The target was a bacterial ribosome-associated protein, or possibly one domain of it. Its site spanned helices, strands and connecting loops, and the binder was an antibody Fv.

Target sequence: MREFKLSTEHIELVKLLKLLRIAQTGGHAKIIVEDGEVIRNGEPEFRKRAKLVKGDVLEIMGETIKIV

Starting design: VH: QVQLVQSGAEVKKPGASVKVSCKGSGYFSPYSYIHWVRQAPGQRLEWIGEIFLNMRKTKYNQKFKGRVTLTVDISASTAYMELSSLRSEDTAVYYCARWENSPDDITEIWGQGTLVTVSS VL: DVVMTQSPLSLPVTPGEPASISCRSSQSLVNQNGVTFLNWYLQKPGQSPQLLIYGVSNRASGVPDRFSGSGSGTDFTLKISRVEAEDVGVYYCMQFFEDQYTFGQGTKVEIK

Modelled complex:
Amino acid sequence: MREFKLSTEHIELVKLLKLLRIAQTGGHAKIIVEDGEVIRNGEPEFRKRAKLVKGDVLEIMGETIKIV
Amino acid sequence: QVQLVQSGAEVKKPGASVKVSCKGSGYFSPYSYIHWVRQAPGQRLEWIGEIFLNMRKTKYNQKFKGRVTLTVDISASTAYMELSSLRSEDTAVYYCARWENSPDDITEIWGQGTLVTVSS
Amino acid sequence: DVVMTQSPLSLPVTPGEPASISCRSSQSLVNQNGVTFLNWYLQKPGQSPQLLIYGVSNRASGVPDRFSGSGSGTDFTLKISRVEAEDVGVYYCMQFFEDQYTFGQGTKVEIK
């Protein structure tokens, strides 16, 4: 499990995907999200600008990421 | 606006260690990646490693694993690269680079380079 | 290790003419989502490297549109549509598939 520490109250899902280099561009990040490849707290997350907060658990491409 | 200023040139003997600093003109974002890359005289660029300031996660080029340590001092806005057991083939200019994630674009900023000379 | 091979290694040009630099990787740089992990850098004489192109074809901020990148899989090309004197320097392709970074040998572009 990989941990990601928030420095703010939230982070948008597409920005997180770019920061972790899962996506190279905002457009690529949007495709990943819209294809249902991000599981947030056990459910597919389709909102590309979803605001992630501490305690969220993401499953992306076989990797688990906990927001802390 | 954002700049990376590296420490000055160093001359070392084989077997010694060197610690190069890389100071940012402002605070490092906790989401920053700091890369280290070197260039020996007349040679291509060679990646040494990176440190992701979020939880200080490091990744190293396997060629250097065991000899290189990357650290950061957040309060001093300074990243460090320490290379141990120096050899003559470690003579190179060492660069730091910071990845700055922008909503619209990816921006990389490079330091000016630090010459490390290893000679007996 | 992924080996990056550039061609040519030396490229004398006349200002105003096009230039083309080839880069080939020893393995595919494309992940399962179709993302390709290849950047281009320019190191001008006496300067630090600077990012030109990221993700095969996206120009970095401030890079003139005479620079373009293309390619897929293992074969990539950087083109300069009309070379200017300020474009001299060494051009590097770089791969970063799975967060391991490898540069090509460099292509020295100079005015002939």

Numbering runs sequentially along each chain. Binder residues are marked heavy-chain or light-chain, and unmarked residues belong to the target. The heavy chain initially faced F4, K5, S7, I11, L19 and R21, while the light chain reached R21, Q24, H28 and M61. All structures and binding outcomes here were computed, not measured.

The first variant combined heavy-chain F52Y and W99R with light-chain Q32E. The phenylalanine had grazed R2, F4 and L20, the tryptophan had rested on R21, and the glutamine on M61. With these swaps, binding was predicted to weaken, and the start remained the running best. No reliable pose emerged, although an arginine placed near R21 might have been repelled.

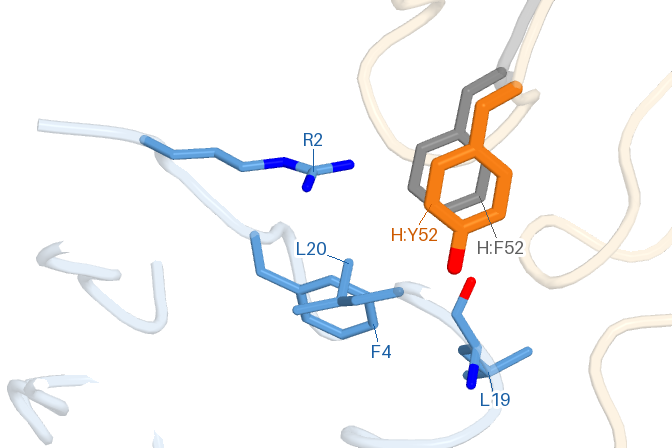
Heavy-chain F52Y laid onto the earlier pose, with the old side chain gray, the new one orange, and target R2, F4, L19 and L20 blue. Throughout, dashed lines are the polar contacts of just the one model drawn; a bond that most other predictions lack is treated as absent in the text.

Light-chain Q32M alone replaced the glutamine lying against M61. The prediction: essentially no change in binding, so the swap was not kept. The methionine only brushed M61, suggesting that this contact counted for little.

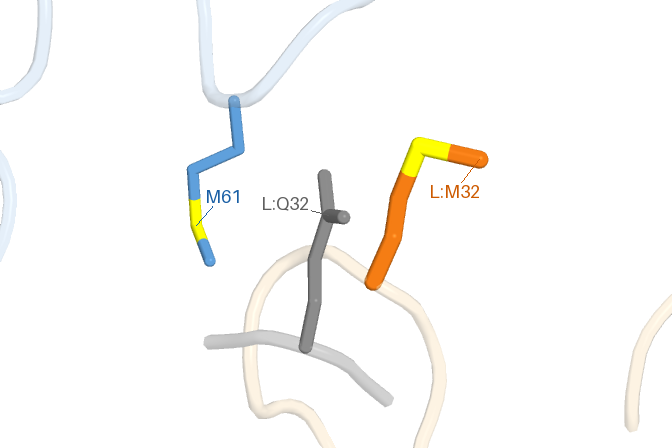
Light-chain Q32M beside M61, with the old binder laid onto the new pose.

Heavy-chain Y33L and N101Q came with light-chain F96Y. The tyrosine had hydrogen-bonded to the L19 backbone and leaned on R21, the asparagine had touched L19, and the phenylalanine had skimmed Q24. This mutant was expected to bind less avidly than the running best and was dropped. Without a dependable pose, loss of the tyrosine's bond was only a possible cause.

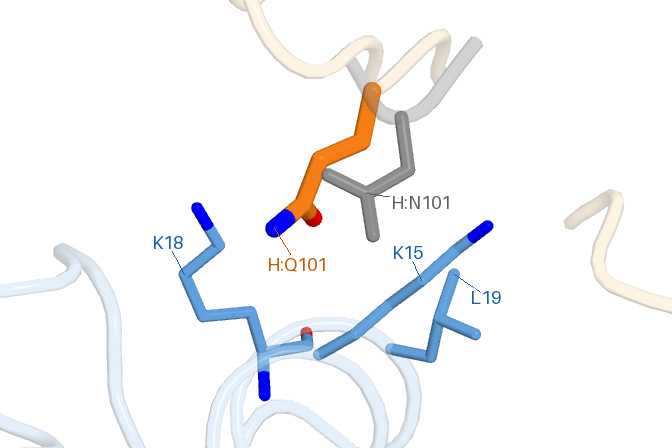
Heavy-chain N101Q with K15, K18 and L19.

Light-chain F96Y was then made alone, adding a hydroxyl to the ring beside Q24. Predicted binding stayed about the same, and the phenylalanine was retained. The tyrosine formed a hydrogen bond to Q24, which perhaps only repaid the cost of displacing water. This pointed to the heavy-chain swaps as the source of the preceding loss.

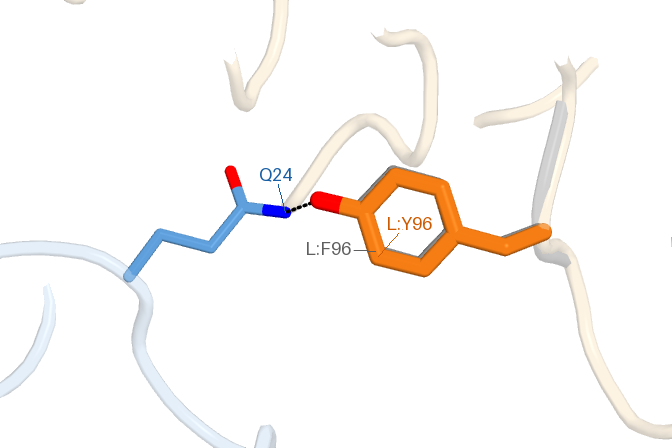
Light-chain F96Y beside Q24.

Heavy-chain N101L was paired with light-chain V35G, replacing the asparagine on L19 and a valine set against Q24 and H28. The prediction: a far better binder, which became the running best. The leucine lay across K15, K18 and L19, whereas the glycine scarcely reached the valine's partners. Light-chain N33 also gained a bond to the I22 backbone. Leucine plausibly suited the nonpolar surface of L19 and the lysine stems, though neither swap was tested alone.

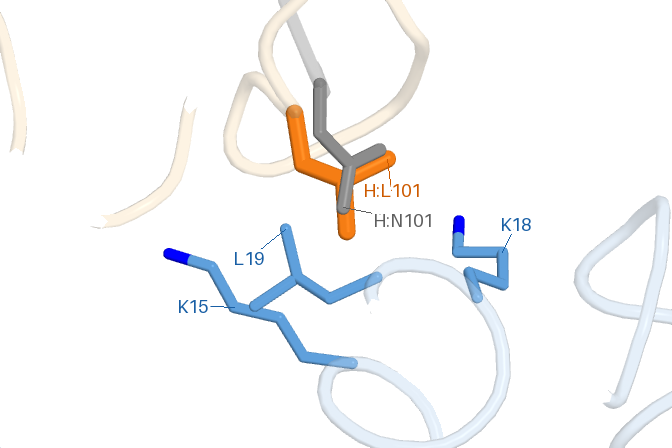
Heavy-chain N101L with K15, K18 and L19.

Light-chain N33Y changed that I22-bonded asparagine, which also touched M61 and bonded through its own backbone to H28. The mutant was expected to bind more avidly than the running best and was carried forward. The tyrosine kept the H28 bond, settled against I22 and M61, and hydrogen-bonded to E63. Its ring probably covered this hydrophobic patch more fully than the small amide had.

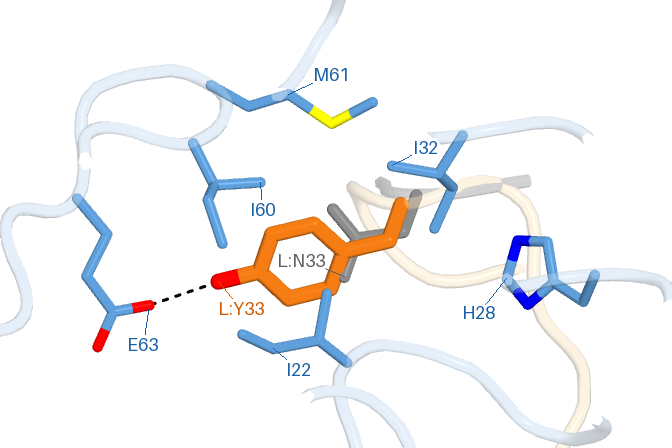
Light-chain N33Y among I22, H28, I32, I60, M61 and E63.

Heavy-chain M55D was joined by light-chain G35V and G55A. The methionine had lain on K5, the first glycine near Q24 and H28, and the second had bonded through its backbone to Q24. With all three introduced, modelled binding improved, giving a new running best. The restored valine met A23, Q24 and H28, the alanine met Q24, and the aspartate grazed R2 and E3. Light-chain Y33 traded its hydrogen bonds for contact with I32 and E37. Closer packing around Q24 may have helped, but the contributions could not be separated. The valine's return also suggested that leucine had driven the earlier large gain.

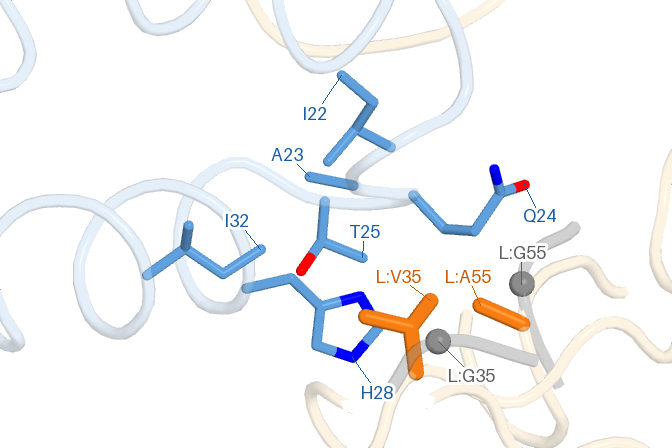
Light-chain G35V and G55A with A23, Q24, T25 and H28.

Heavy-chain Y33F accompanied light-chain Q32E. The tyrosine had contacted L19 and R21 and bonded to the L19 backbone, while the glutamine now hardly reached M61. The computed result: a far worse binder, which was discarded. The phenylalanine kept only R21, heavy-chain N54 and W99 lost packing contacts, and the glutamate stayed peripheral. The missing hydroxyl was the likelier cause, although the added charge could not be excluded.

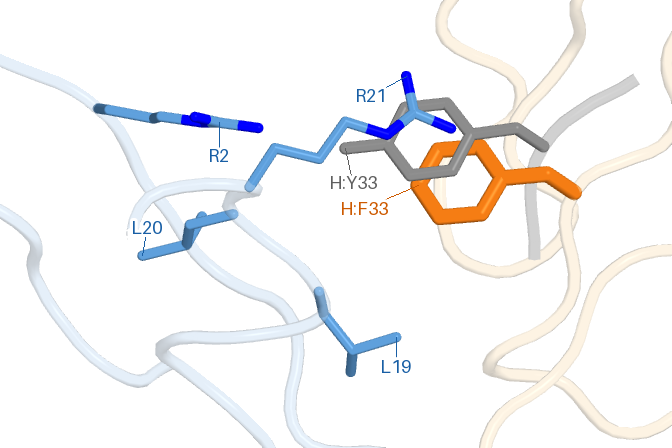
Heavy-chain Y33F with R2, L19, L20 and R21.

Light-chain F37P and Y54E replaced a ring resting on Q24 and a framework tyrosine skirting Q24 and T25. The mutant was predicted to bind less avidly than the running best and was set aside. Proline still touched Q24, but light-chain A55 and F96 no longer packed there, and the glutamate barely reached it. One or both aromatic rings may have supported the surface around Q24.

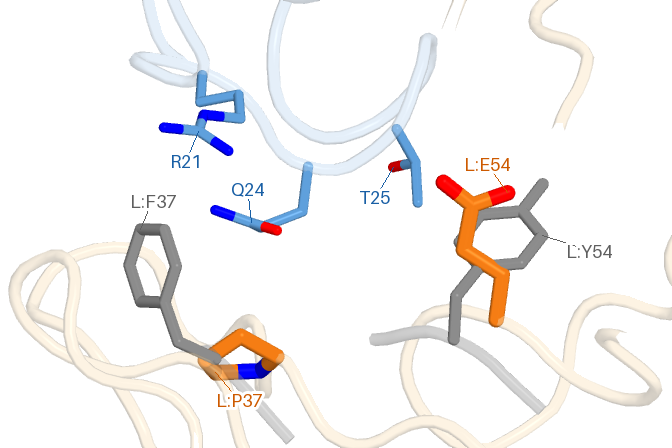
Light-chain F37P and Y54E with R21, Q24 and T25.

Heavy-chain N54Q lengthened an amide that had fitted against F4 and K5 and bonded to the K5 backbone. With this swap, predicted binding weakened greatly, so the asparagine stayed. Glutamine preserved both interactions with K5 but lost F4, implying that the fit along this strand could not readily absorb an extra methylene.

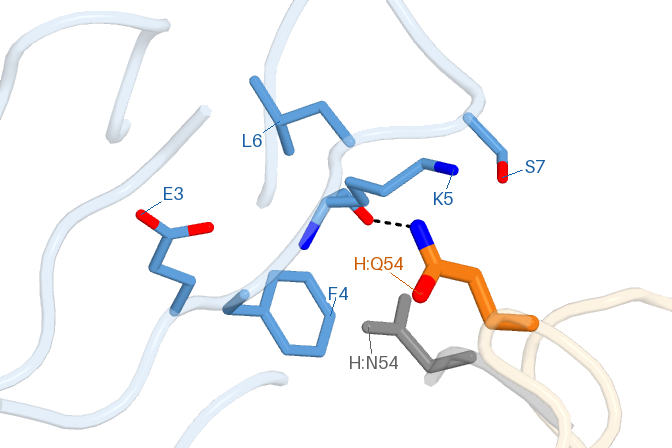
Heavy-chain N54Q alongside E3, F4, K5, L6 and S7.

Heavy-chain D104N and light-chain N58D altered residues in glancing contact with K18 and T25, respectively. The prediction: no appreciable change in binding, and neither was kept. The new asparagine had no persistent partner, the aspartate remained at the edge of T25, and light-chain A55 lost its packing against Q24. Both swapped positions were probably too peripheral for charge to matter much.

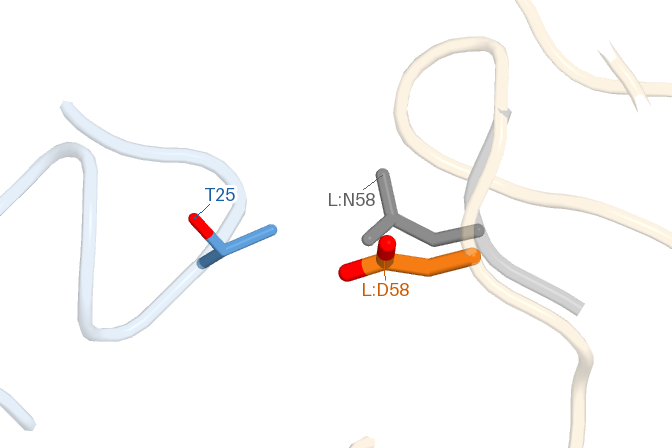
Light-chain N58D beside T25.

Heavy-chain E50M replaced the glutamate that formed a salt bridge with R21. The mutant was expected to bind less avidly than the running best and was not retained. Methionine made no lasting target contact, and heavy-chain F52 lost its contact with L19. The arginine apparently needed a countercharge here, which a neutral side chain could not supply.

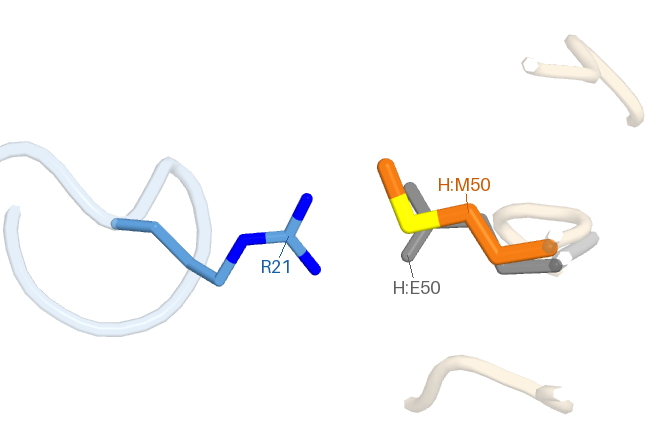
Heavy-chain E50M beside R21.

Heavy-chain Y31K changed a tyrosine nestled among F4, S7, I11 and L19 and hydrogen-bonded to both the backbone and side chain of S7. With lysine in its place, computed binding fell sharply, and the running best stood. Of those partners, the lysine kept only L19. A flexible, charged side chain presumably could neither fill this largely hydrophobic patch nor reproduce the bonds to S7.

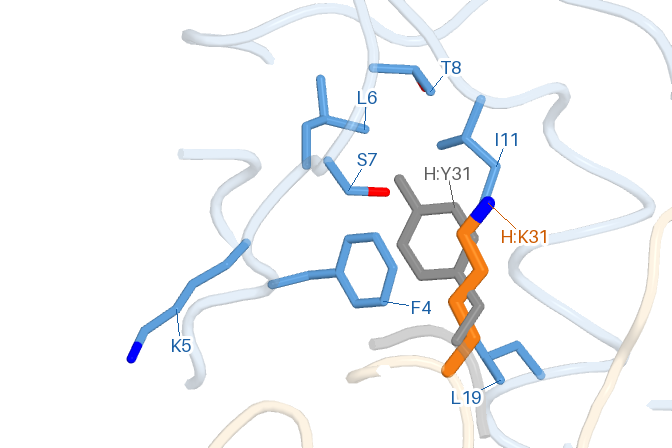
Heavy-chain Y31K among F4, S7, T8, I11 and L19.

Heavy-chain P30H and light-chain A55L enlarged a proline just touching S7 and the alanine against Q24. The modelled result: a worse binder, also dropped. Histidine only grazed K5 and S7. Leucine still met Q24, but light-chain F96 lost that contact and light-chain Y33 changed some partners. The leucine's bulk may have displaced the light chain, though losing the proline's rigidity could also have contributed.

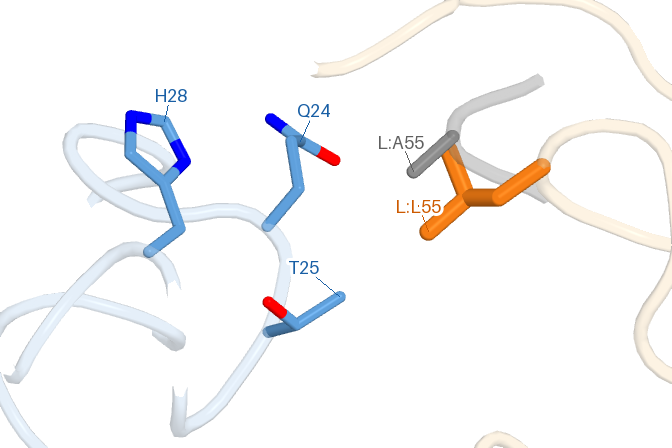
Light-chain A55L with Q24, T25 and H28.

Heavy-chain Y33L and S102D were combined with light-chain F96W. The tyrosine had held L19 and R21, the serine had lacked a stable partner, and the phenylalanine had rested on Q24. This mutant was predicted to bind far less avidly than the running best and was rejected. The aspartate and tryptophan made backbone hydrogen bonds to K18 and R21, respectively, but the leucine had no steady hold on the target. Every variant lacking heavy-chain Y33 had fared worse, implicating that tyrosine even though it was never swapped alone.

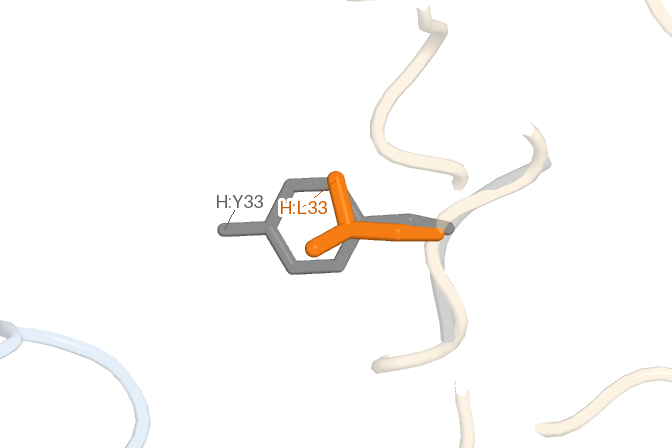
Heavy-chain Y33L, with the old binder laid onto the new pose and no target residue near enough to draw.

The best design overall was the seventh variant, which differed from the start by heavy-chain M55D and N101L and light-chain N33Y and G55A. Its interface was modelled with confidence, and it was predicted to bind far better than the start.

Final design: VH: QVQLVQSGAEVKKPGASVKVSCKGSGYFSPYSYIHWVRQAPGQRLEWIGEIFLNDRKTKYNQKFKGRVTLTVDISASTAYMELSSLRSEDTAVYYCARWELSPDDITEIWGQGTLVTVSS VL: DVVMTQSPLSLPVTPGEPASISCRSSQSLVNQYGVTFLNWYLQKPGQSPQLLIYAVSNRASGVPDRFSGSGSGTDFTLKISRVEAEDVGVYYCMQFFEDQYTFGQGTKVEIK

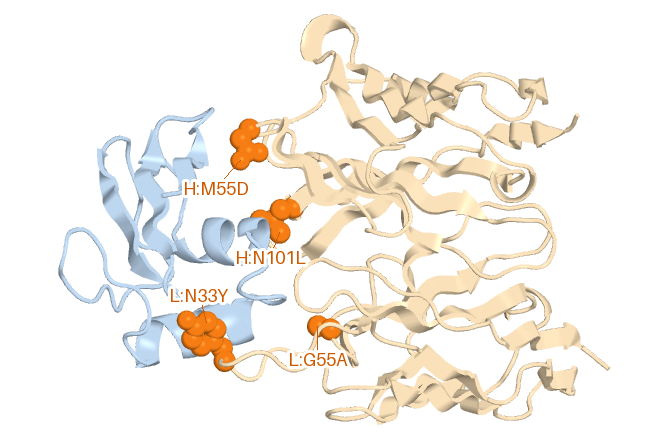
The final complex, with the target pale blue, the binder pale orange and the side chains that differ from the start as orange spheres.

Taken together, the predictions favored a binder gripping the region around L19. They preferred tyrosine at heavy-chain 31, covering F4, I11 and L19 while bonding to S7, and probably tyrosine at heavy-chain 33 for the L19 backbone and leucine at heavy-chain 101 across K15, K18 and L19. A short amide at heavy-chain 54 suited F4 and K5. R21 called for an acid at heavy-chain 50, and was also met by light-chain D99 and Y101. Across the site, the models favored tyrosine at light-chain 33 over I22 and M61, with compact light-chain V35 and A55 and aromatic light-chain F37 and F96 surrounding Q24. They argued against replacing either of those heavy-chain tyrosines, lengthening heavy-chain N54 or neutralizing heavy-chain E50, and less firmly against crowding Q24 or stripping away its aromatic neighbors. An extra hydrogen bond to Q24 or a shift of charges at the rim brought no predicted benefit.